Engineer: A loop phenylalanine, approached by all three CDRs of our nanobody, marks the site on the target, a DUF427 domain-containing protein.

The target sequence is: MKASWNGVVVAESDDTVLVEGNHYFPESALKREYFTFSNHKTMCPWKGQATYLSLLINGELNADAAWTYVDPKPEAEQIRGRVAFWKGVKVTE

The starting nanobody is: QLQLVESGGGLVQAGGSMRLSCAASRNFPFDDSGWHRQAPGKQRELVAKIGPLGVLYADSVKGRFTISRDNTKNTVYLQMNSLKVEDTAVYYCAAFDISEMKFYWGQGTQVTVSS

Here is the predicted structure of the unmutated complex.
């Protein structure tokens, strides 16, 4: 699987977990140079608190473009520390 | 509204050490910051980054360079050891201000490594 935004691959792995239609990439698969902090957080009743990351590529910001569960509830242990994408990030094989 | 001022550059012999500093114009924790460099005729490249995914170093500087912060001085540092002629470049401090969602660059400081 590849995650791409603004013509740039930001994550690539054959080891993704599919949950509710989202591919969760291992942290080691991320191109760390493209990620910056976000203050955004959400709460899922069964996964727990999601923390967000933004993408910054060639001076272009995609705020809150990725999320992760660093301390998930027990039912979501399989996605602990993995990163999923939205907001125009293309996930392809 | 954020100004970043680099200092500590200059001339150093190969094998030597140098520490660069980047001071912010206001209280600024440097949670999302880094150092880039641009050698003559080359594109600017990332040297070291502090960000949400931890600390990252370019392969060419791993084990020789260390990025660090001093929260009380609103300053981020680059400690450069075992310097090589190839490290000759203008070094730029960069930081992301999450409250403004805006990225800032310093003016740059020249580092020249002589053989």
């Amino acid at each position: 699987m590849k995650a791409s935004w603004n013509g740039v691959v930001v994550a690539e792995s054959d080891d993704t977990v599919l949950v509710e239609g989202n591919h969760y990439f291992p942290e080691s698969a991320l191109k760390r140079e493209y990620f910056t902090f976000s203050n955004h957080k959400t709460m899922c009743p069964w996964k727990g608190q999601a923390t967000y990351l933004s993408l910054l590529i060639n001076g272009e910001l995609n705020a809150d473009a990725a999320w992760t569960y660093v301390d998930p509830k027990p039912e979501a242990e399989q996605i602990r520390g993995r990163v999923a994408f939205w907001k125009g990030v293309k996930v392809t094989e | 509204q954020l100004q970043l001022v680099e200092s500590g550059g200059g001339l150093v012999q190969a094998g030597g050490s140098m520490r660069l500093s980047c001071a912010a114009s206001r209280n600024f924790p440097f949670d999302d910051s880094g150092w880039h460099r641009q050698a003559p005729g080359k594109q600017r490249e990332l040297v070291a980054k502090i960000g949400p995914l931890g600390v990252l170093y370019a392969d060419s500087v791993k084990g020789r360079f260390t990025i660090s912060r001093d929260n009380t001085k609103n300053t981020v540092y680059l400690q450069m050891n075992s310097l090589k002629v190839e490290d000759t470049a203008v070094y730029y401090c960069a930081a992301f201000d999450i409250s403004e969602m805006k990225f800032y660059w310093g003016q740059g400081t020249q580092v020249t490594v002589s053989s």

How do they meet?

Analyst: All the structures and binding effects here are computed predictions, not laboratory measurements. That phenylalanine is target Phe37, in a loop stretch running from Phe35 to Asn39. The binder's CDR1 meets the middle of this stretch. CDR2 covers the Phe35 side and the helical residues Glu27, Arg32 and Glu33, while CDR3 reaches Asn39, Leu56, Leu61 and Ala63 of the target.

Engineer: What does the first round, Asp31Met + Asp32Gly in CDR1, do?

Analyst: It is strongly disfavored by the calculation. Binder Asp31 only grazes target Phe37, whereas Asp32 rests against Thr36 and Phe37 and hydrogen-bonds to the Phe37 backbone. The variant has no reliable placement. Losing that bond is a plausible cause, but this round cannot separate the two mutations.

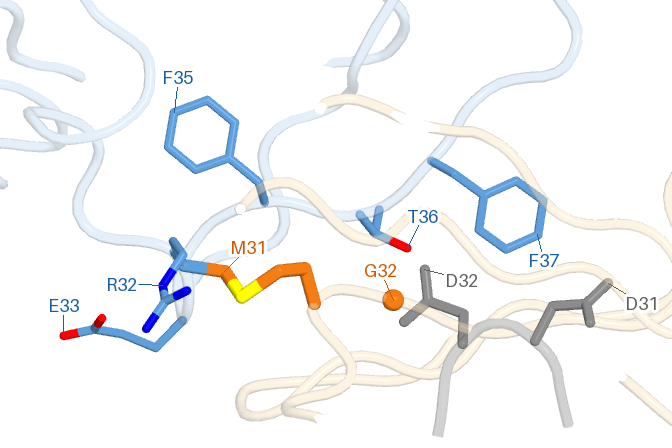
Asp31Met + Asp32Gly near target Phe35, Thr36 and Phe37, with old side chains gray, new ones orange and target residues blue. These views use one predicted model apiece and draw its polar contacts as dashes; only those that persist from model to model count as bonds in the text.

Engineer: And Pro52Ile, in CDR2?

Analyst: That is expected to be a weaker binder than the start. The proline ring nestles among target Phe35, Thr36, Phe37 and Leu53. With isoleucine the binding mode is uncertain, perhaps because a branched chain fits that space poorly.

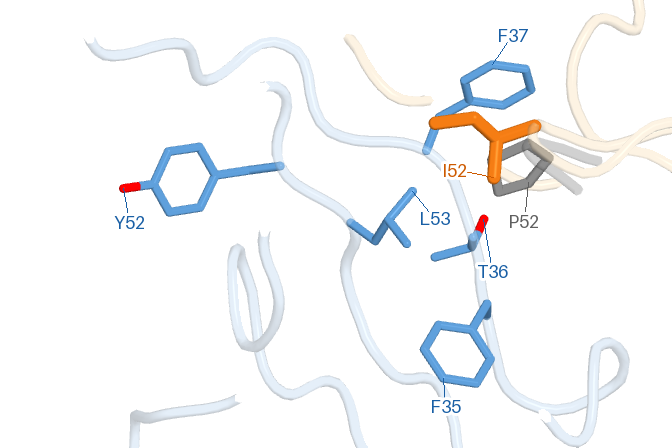
Pro52Ile with target Phe35, Thr36, Phe37 and Leu53.

Engineer: What about the binder's next residue, with Leu53Arg?

Analyst: The predicted effect is strongly negative. Binder Leu53 lies against target Glu27, Leu30, Arg32 and Phe35, and no dependable complex emerges with arginine. I infer that a charge sits badly against the nonpolar Leu30 and Phe35.

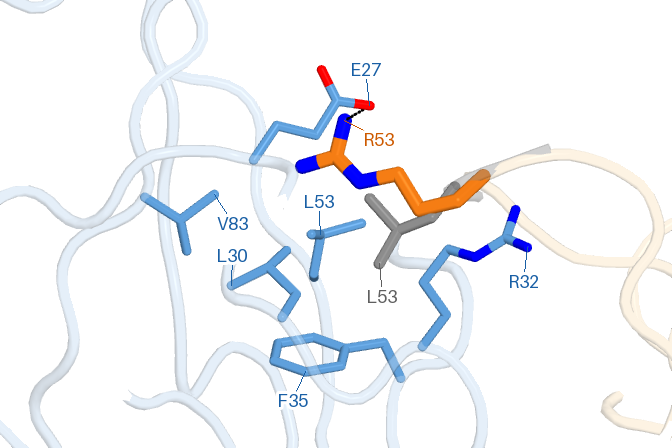
Binder Leu53Arg with target Glu27, Leu30, Arg32 and Phe35.

Engineer: How does Leu53Asp + Phe96Leu fare?

Analyst: It is expected to reduce affinity greatly. Besides charging position 53, it shrinks the CDR3 side chain that touches target Thr36 and Leu61, and the new contacts cannot be trusted. Either mutation could be responsible, though the result fits a nonpolar preference at 53.

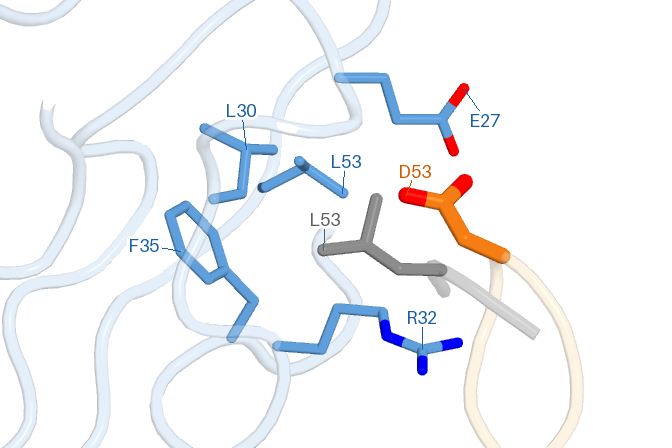
Binder Leu53Asp, overlaid on the earlier design's pose, with target Glu27, Leu30, Arg32 and Phe35.

Engineer: What happens with Pro52Leu?

Analyst: It is predicted to be highly deleterious. Proline's fit against the target loop gives way to an uncertain arrangement. Leucine is nonpolar too, so hydrophobicity alone seems insufficient.

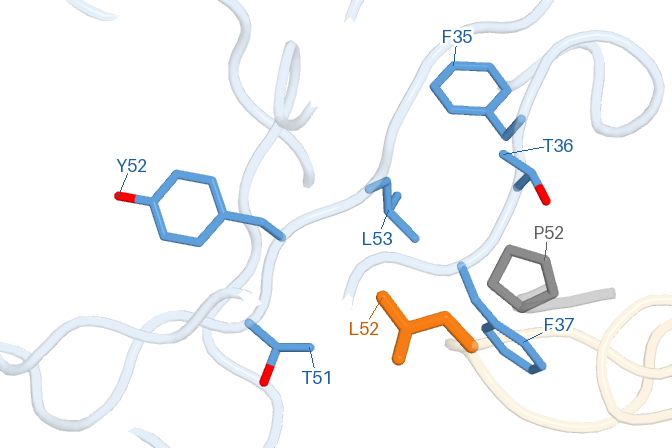
Pro52Leu beside target Phe35, Thr36, Phe37 and Leu53.

Engineer: And Lys49Asp, also in CDR2?

Analyst: The calculation heavily disfavors it. Binder Lys49 leans on target Glu33 and hydrogen-bonds to the Phe35 backbone. The variant cannot be placed reliably, but aspartate probably cannot replace that bond and may repel Glu33.

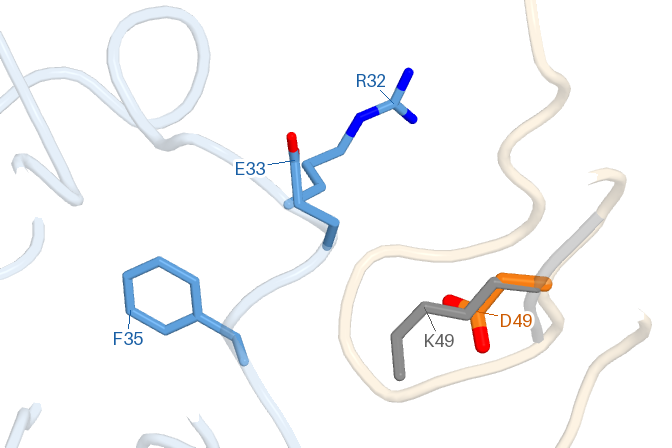
Lys49Asp, overlaid on the earlier design's pose, with target Arg32, Glu33 and Phe35.

Engineer: What does Asp32Ser do by itself?

Analyst: It is expected to give a much weaker binder, with no trustworthy position on the target. Serine can form hydrogen bonds, but it is shorter and uncharged, so it may not reproduce aspartate's bond to the target Phe37 backbone.

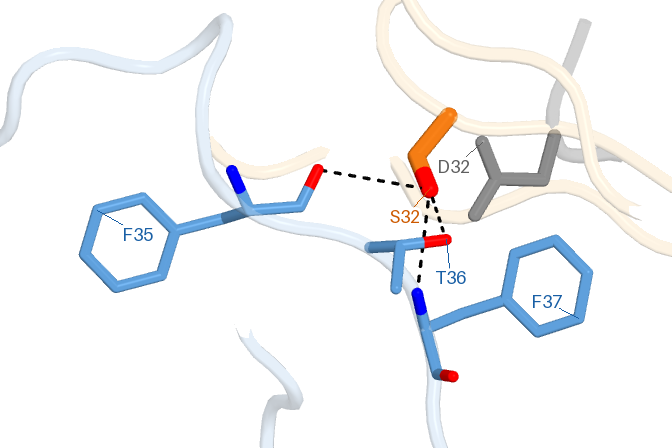
Asp32Ser with target Phe35, Thr36 and Phe37.

Engineer: And Asp32Ala?

Analyst: Its predicted effect is strongly negative as well. The new contacts are unresolved, but a methyl group has no way to hydrogen-bond to the target loop.

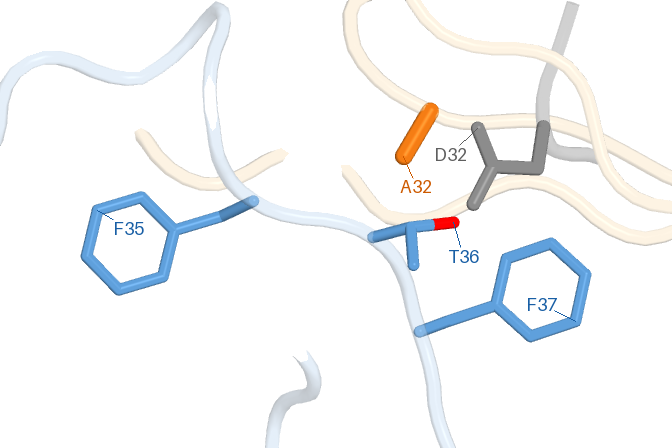
Asp32Ala beside target Phe35, Thr36 and Phe37.

Engineer: How about Asp32Leu?

Analyst: This is expected to reduce affinity sharply, again leaving the complex undefined. Leucine roughly matches aspartate in shape, which suggests that filling the space by target Thr36 and Phe37 is not enough without the carboxylate.

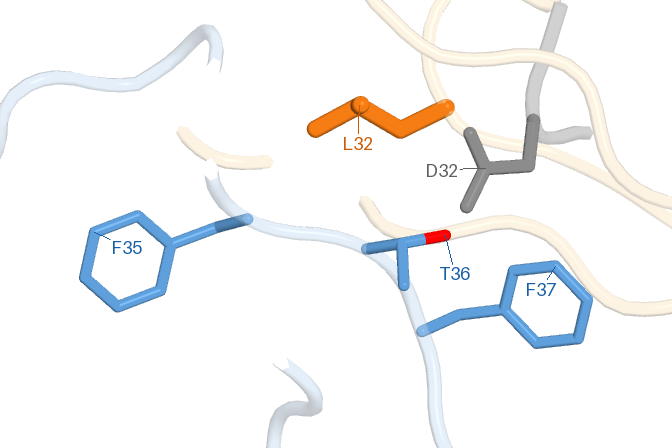
Asp32Leu near target Phe35, Thr36 and Phe37.

Engineer: What comes of the round with Pro52Arg?

Analyst: It is strongly disfavored by the calculation. A long, charged chain replaces a compact ring beside two target phenylalanines and a leucine. That mismatch may be why no convincing complex appears.

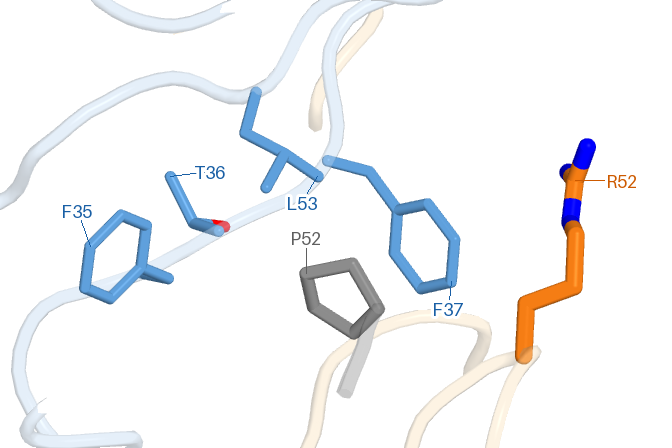
Pro52Arg, overlaid on the earlier design's pose, with target Phe35, Thr36, Phe37 and Leu53.

Engineer: And its CDR2 neighbor, with Gly51Ile?

Analyst: That is predicted to be highly deleterious. Binder Gly51 only brushes target Phe37 and the variant's placement is unclear, so contacts do not explain much. The loop may need glycine's small size or backbone freedom.

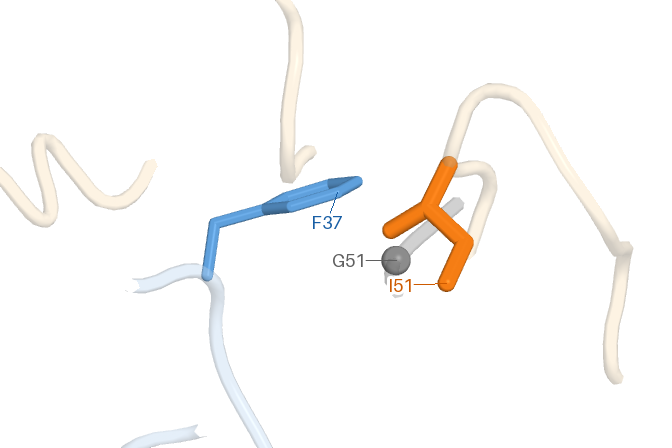
Gly51Ile, overlaid on the earlier design's pose, with target Phe37.

Engineer: What about Pro52Ala?

Analyst: It is expected to be a far weaker binder, with nothing dependable replacing proline's contacts. Smaller, larger and charged replacements all fall short, so the ring's shape or its restraint of the backbone probably matters. The start remains the best design so far.

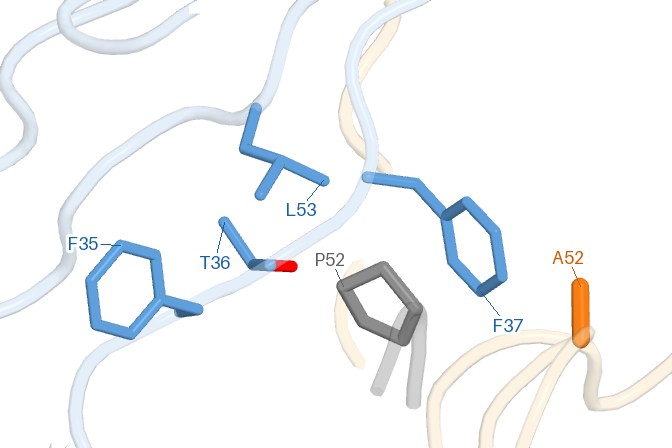
Pro52Ala, overlaid on the earlier design's pose, with target Phe35, Thr36, Phe37 and Leu53.

Engineer: How does Met101Arg, in CDR3, fare?

Analyst: It is expected to enhance affinity greatly. Methionine touches target Leu61 and Ala63. Arginine keeps the Ala63 contact and forms a salt bridge with target Asp64. The likely advantage is that its long stem can lie along the surface while its charged tip reaches the acid. This becomes the best design so far.

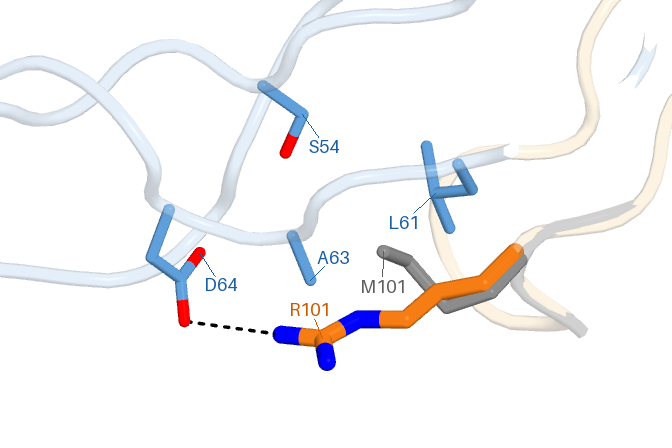
Met101Arg with target Leu61, Ala63 and Asp64.

Engineer: On that background, what does Pro29Asn + Ile98Pro do?

Analyst: The pair is predicted to be beneficial. Position 29 in CDR1 has no persistent target contact before or after, and Pro98 in CDR3 meets target Phe37 and Asn39 just as isoleucine does. The contacts leave the gain unexplained. Moving prolines in or out may alter loop shape, but neither mutation can be credited alone. Both carry forward with Arg101.

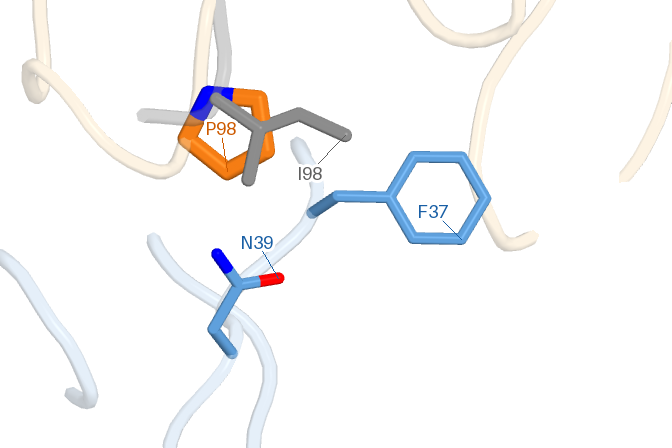
Ile98Pro with target Phe37 and Asn39.

Engineer: And adding Asp32Gln?

Analyst: Against the best design so far, the predicted effect is strongly negative. Aspartate still bonds to the target Phe37 backbone in that design, while glutamine leaves the docking uncertain. It is polar, but presumably its extra length or missing charge spoils the fit. Asp32 stays.

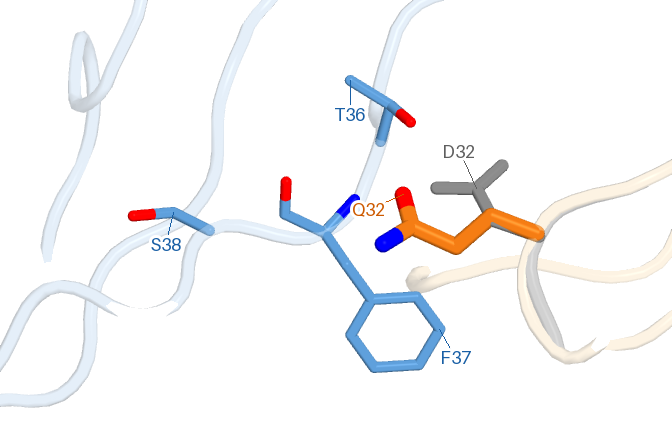
Asp32Gln, overlaid on the earlier design's pose, with target Thr36, Phe37 and Ser38.

Engineer: What about Phe103Glu, in CDR3?

Analyst: It is favored by the calculation and is kept. Both side chains rest against target Leu56, so that contact does not seem to require an aromatic ring. Glutamate gains no salt bridge to the target, but binder Ser99 acquires a hydrogen bond to target Asn39. The benefit may therefore be indirect, through an adjustment of CDR3.

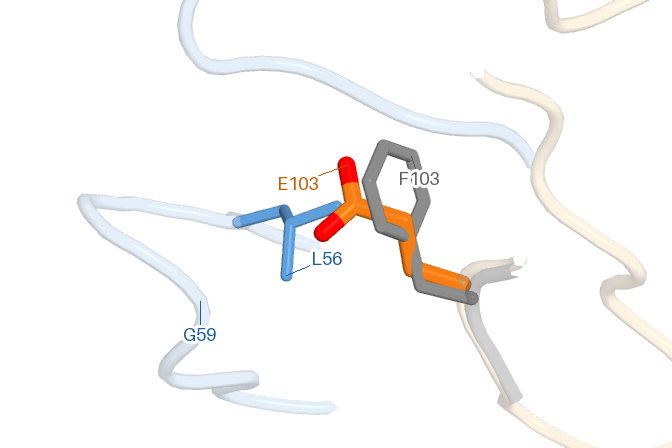
Phe103Glu with target Leu56 and Gly59.

Engineer: Which design ranks highest overall?

Analyst: The one carrying Pro29Asn + Ile98Pro + Met101Arg + Phe103Glu. It is expected to be a much stronger binder than the start, and its interface is confidently modelled. There, binder Arg101 touches target Leu61 as well as Ala63 and Asp64, and framework Leu46 meets target Glu33.

Its sequence is: QLQLVESGGGLVQAGGSMRLSCAASRNFNFDDSGWHRQAPGKQRELVAKIGPLGVLYADSVKGRFTISRDNTKNTVYLQMNSLKVEDTAVYYCAAFDPSERKEYWGQGTQVTVSS

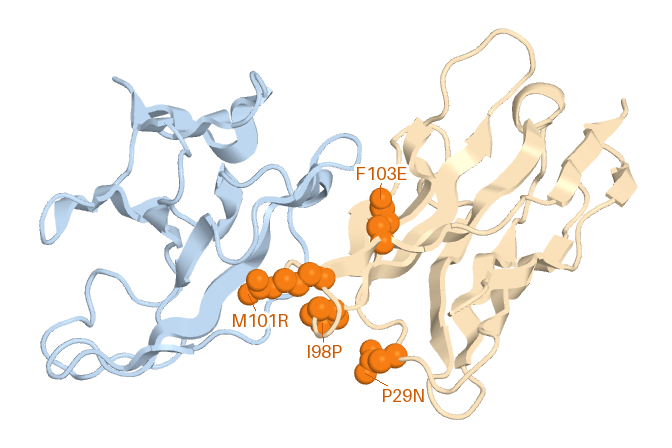
The whole final complex, with the target pale blue, the binder pale orange and side chains that differ from the start as orange spheres.

Engineer: So what does this target want from a binder?

Analyst: The predictions favor a close fit to the target's Phe35 to Phe37 stretch, including its backbone. On the binder, that means aspartate at 32 and lysine at 49 for hydrogen bonds, glycine and proline at 51 and 52 against the loop, and leucine at 53 by target Leu30 and Phe35. In CDR3 they favor arginine at 101, reaching target Asp64, and glutamate over phenylalanine at 103. Binder Pro98 is supported only together with Asn29, and Phe96 is retained without being tested alone.

They argue against replacing binder Asp32 or Pro52, even with seemingly similar residues, and against adding bulk at 51, reversing the charge at 49 or placing a charge at 53.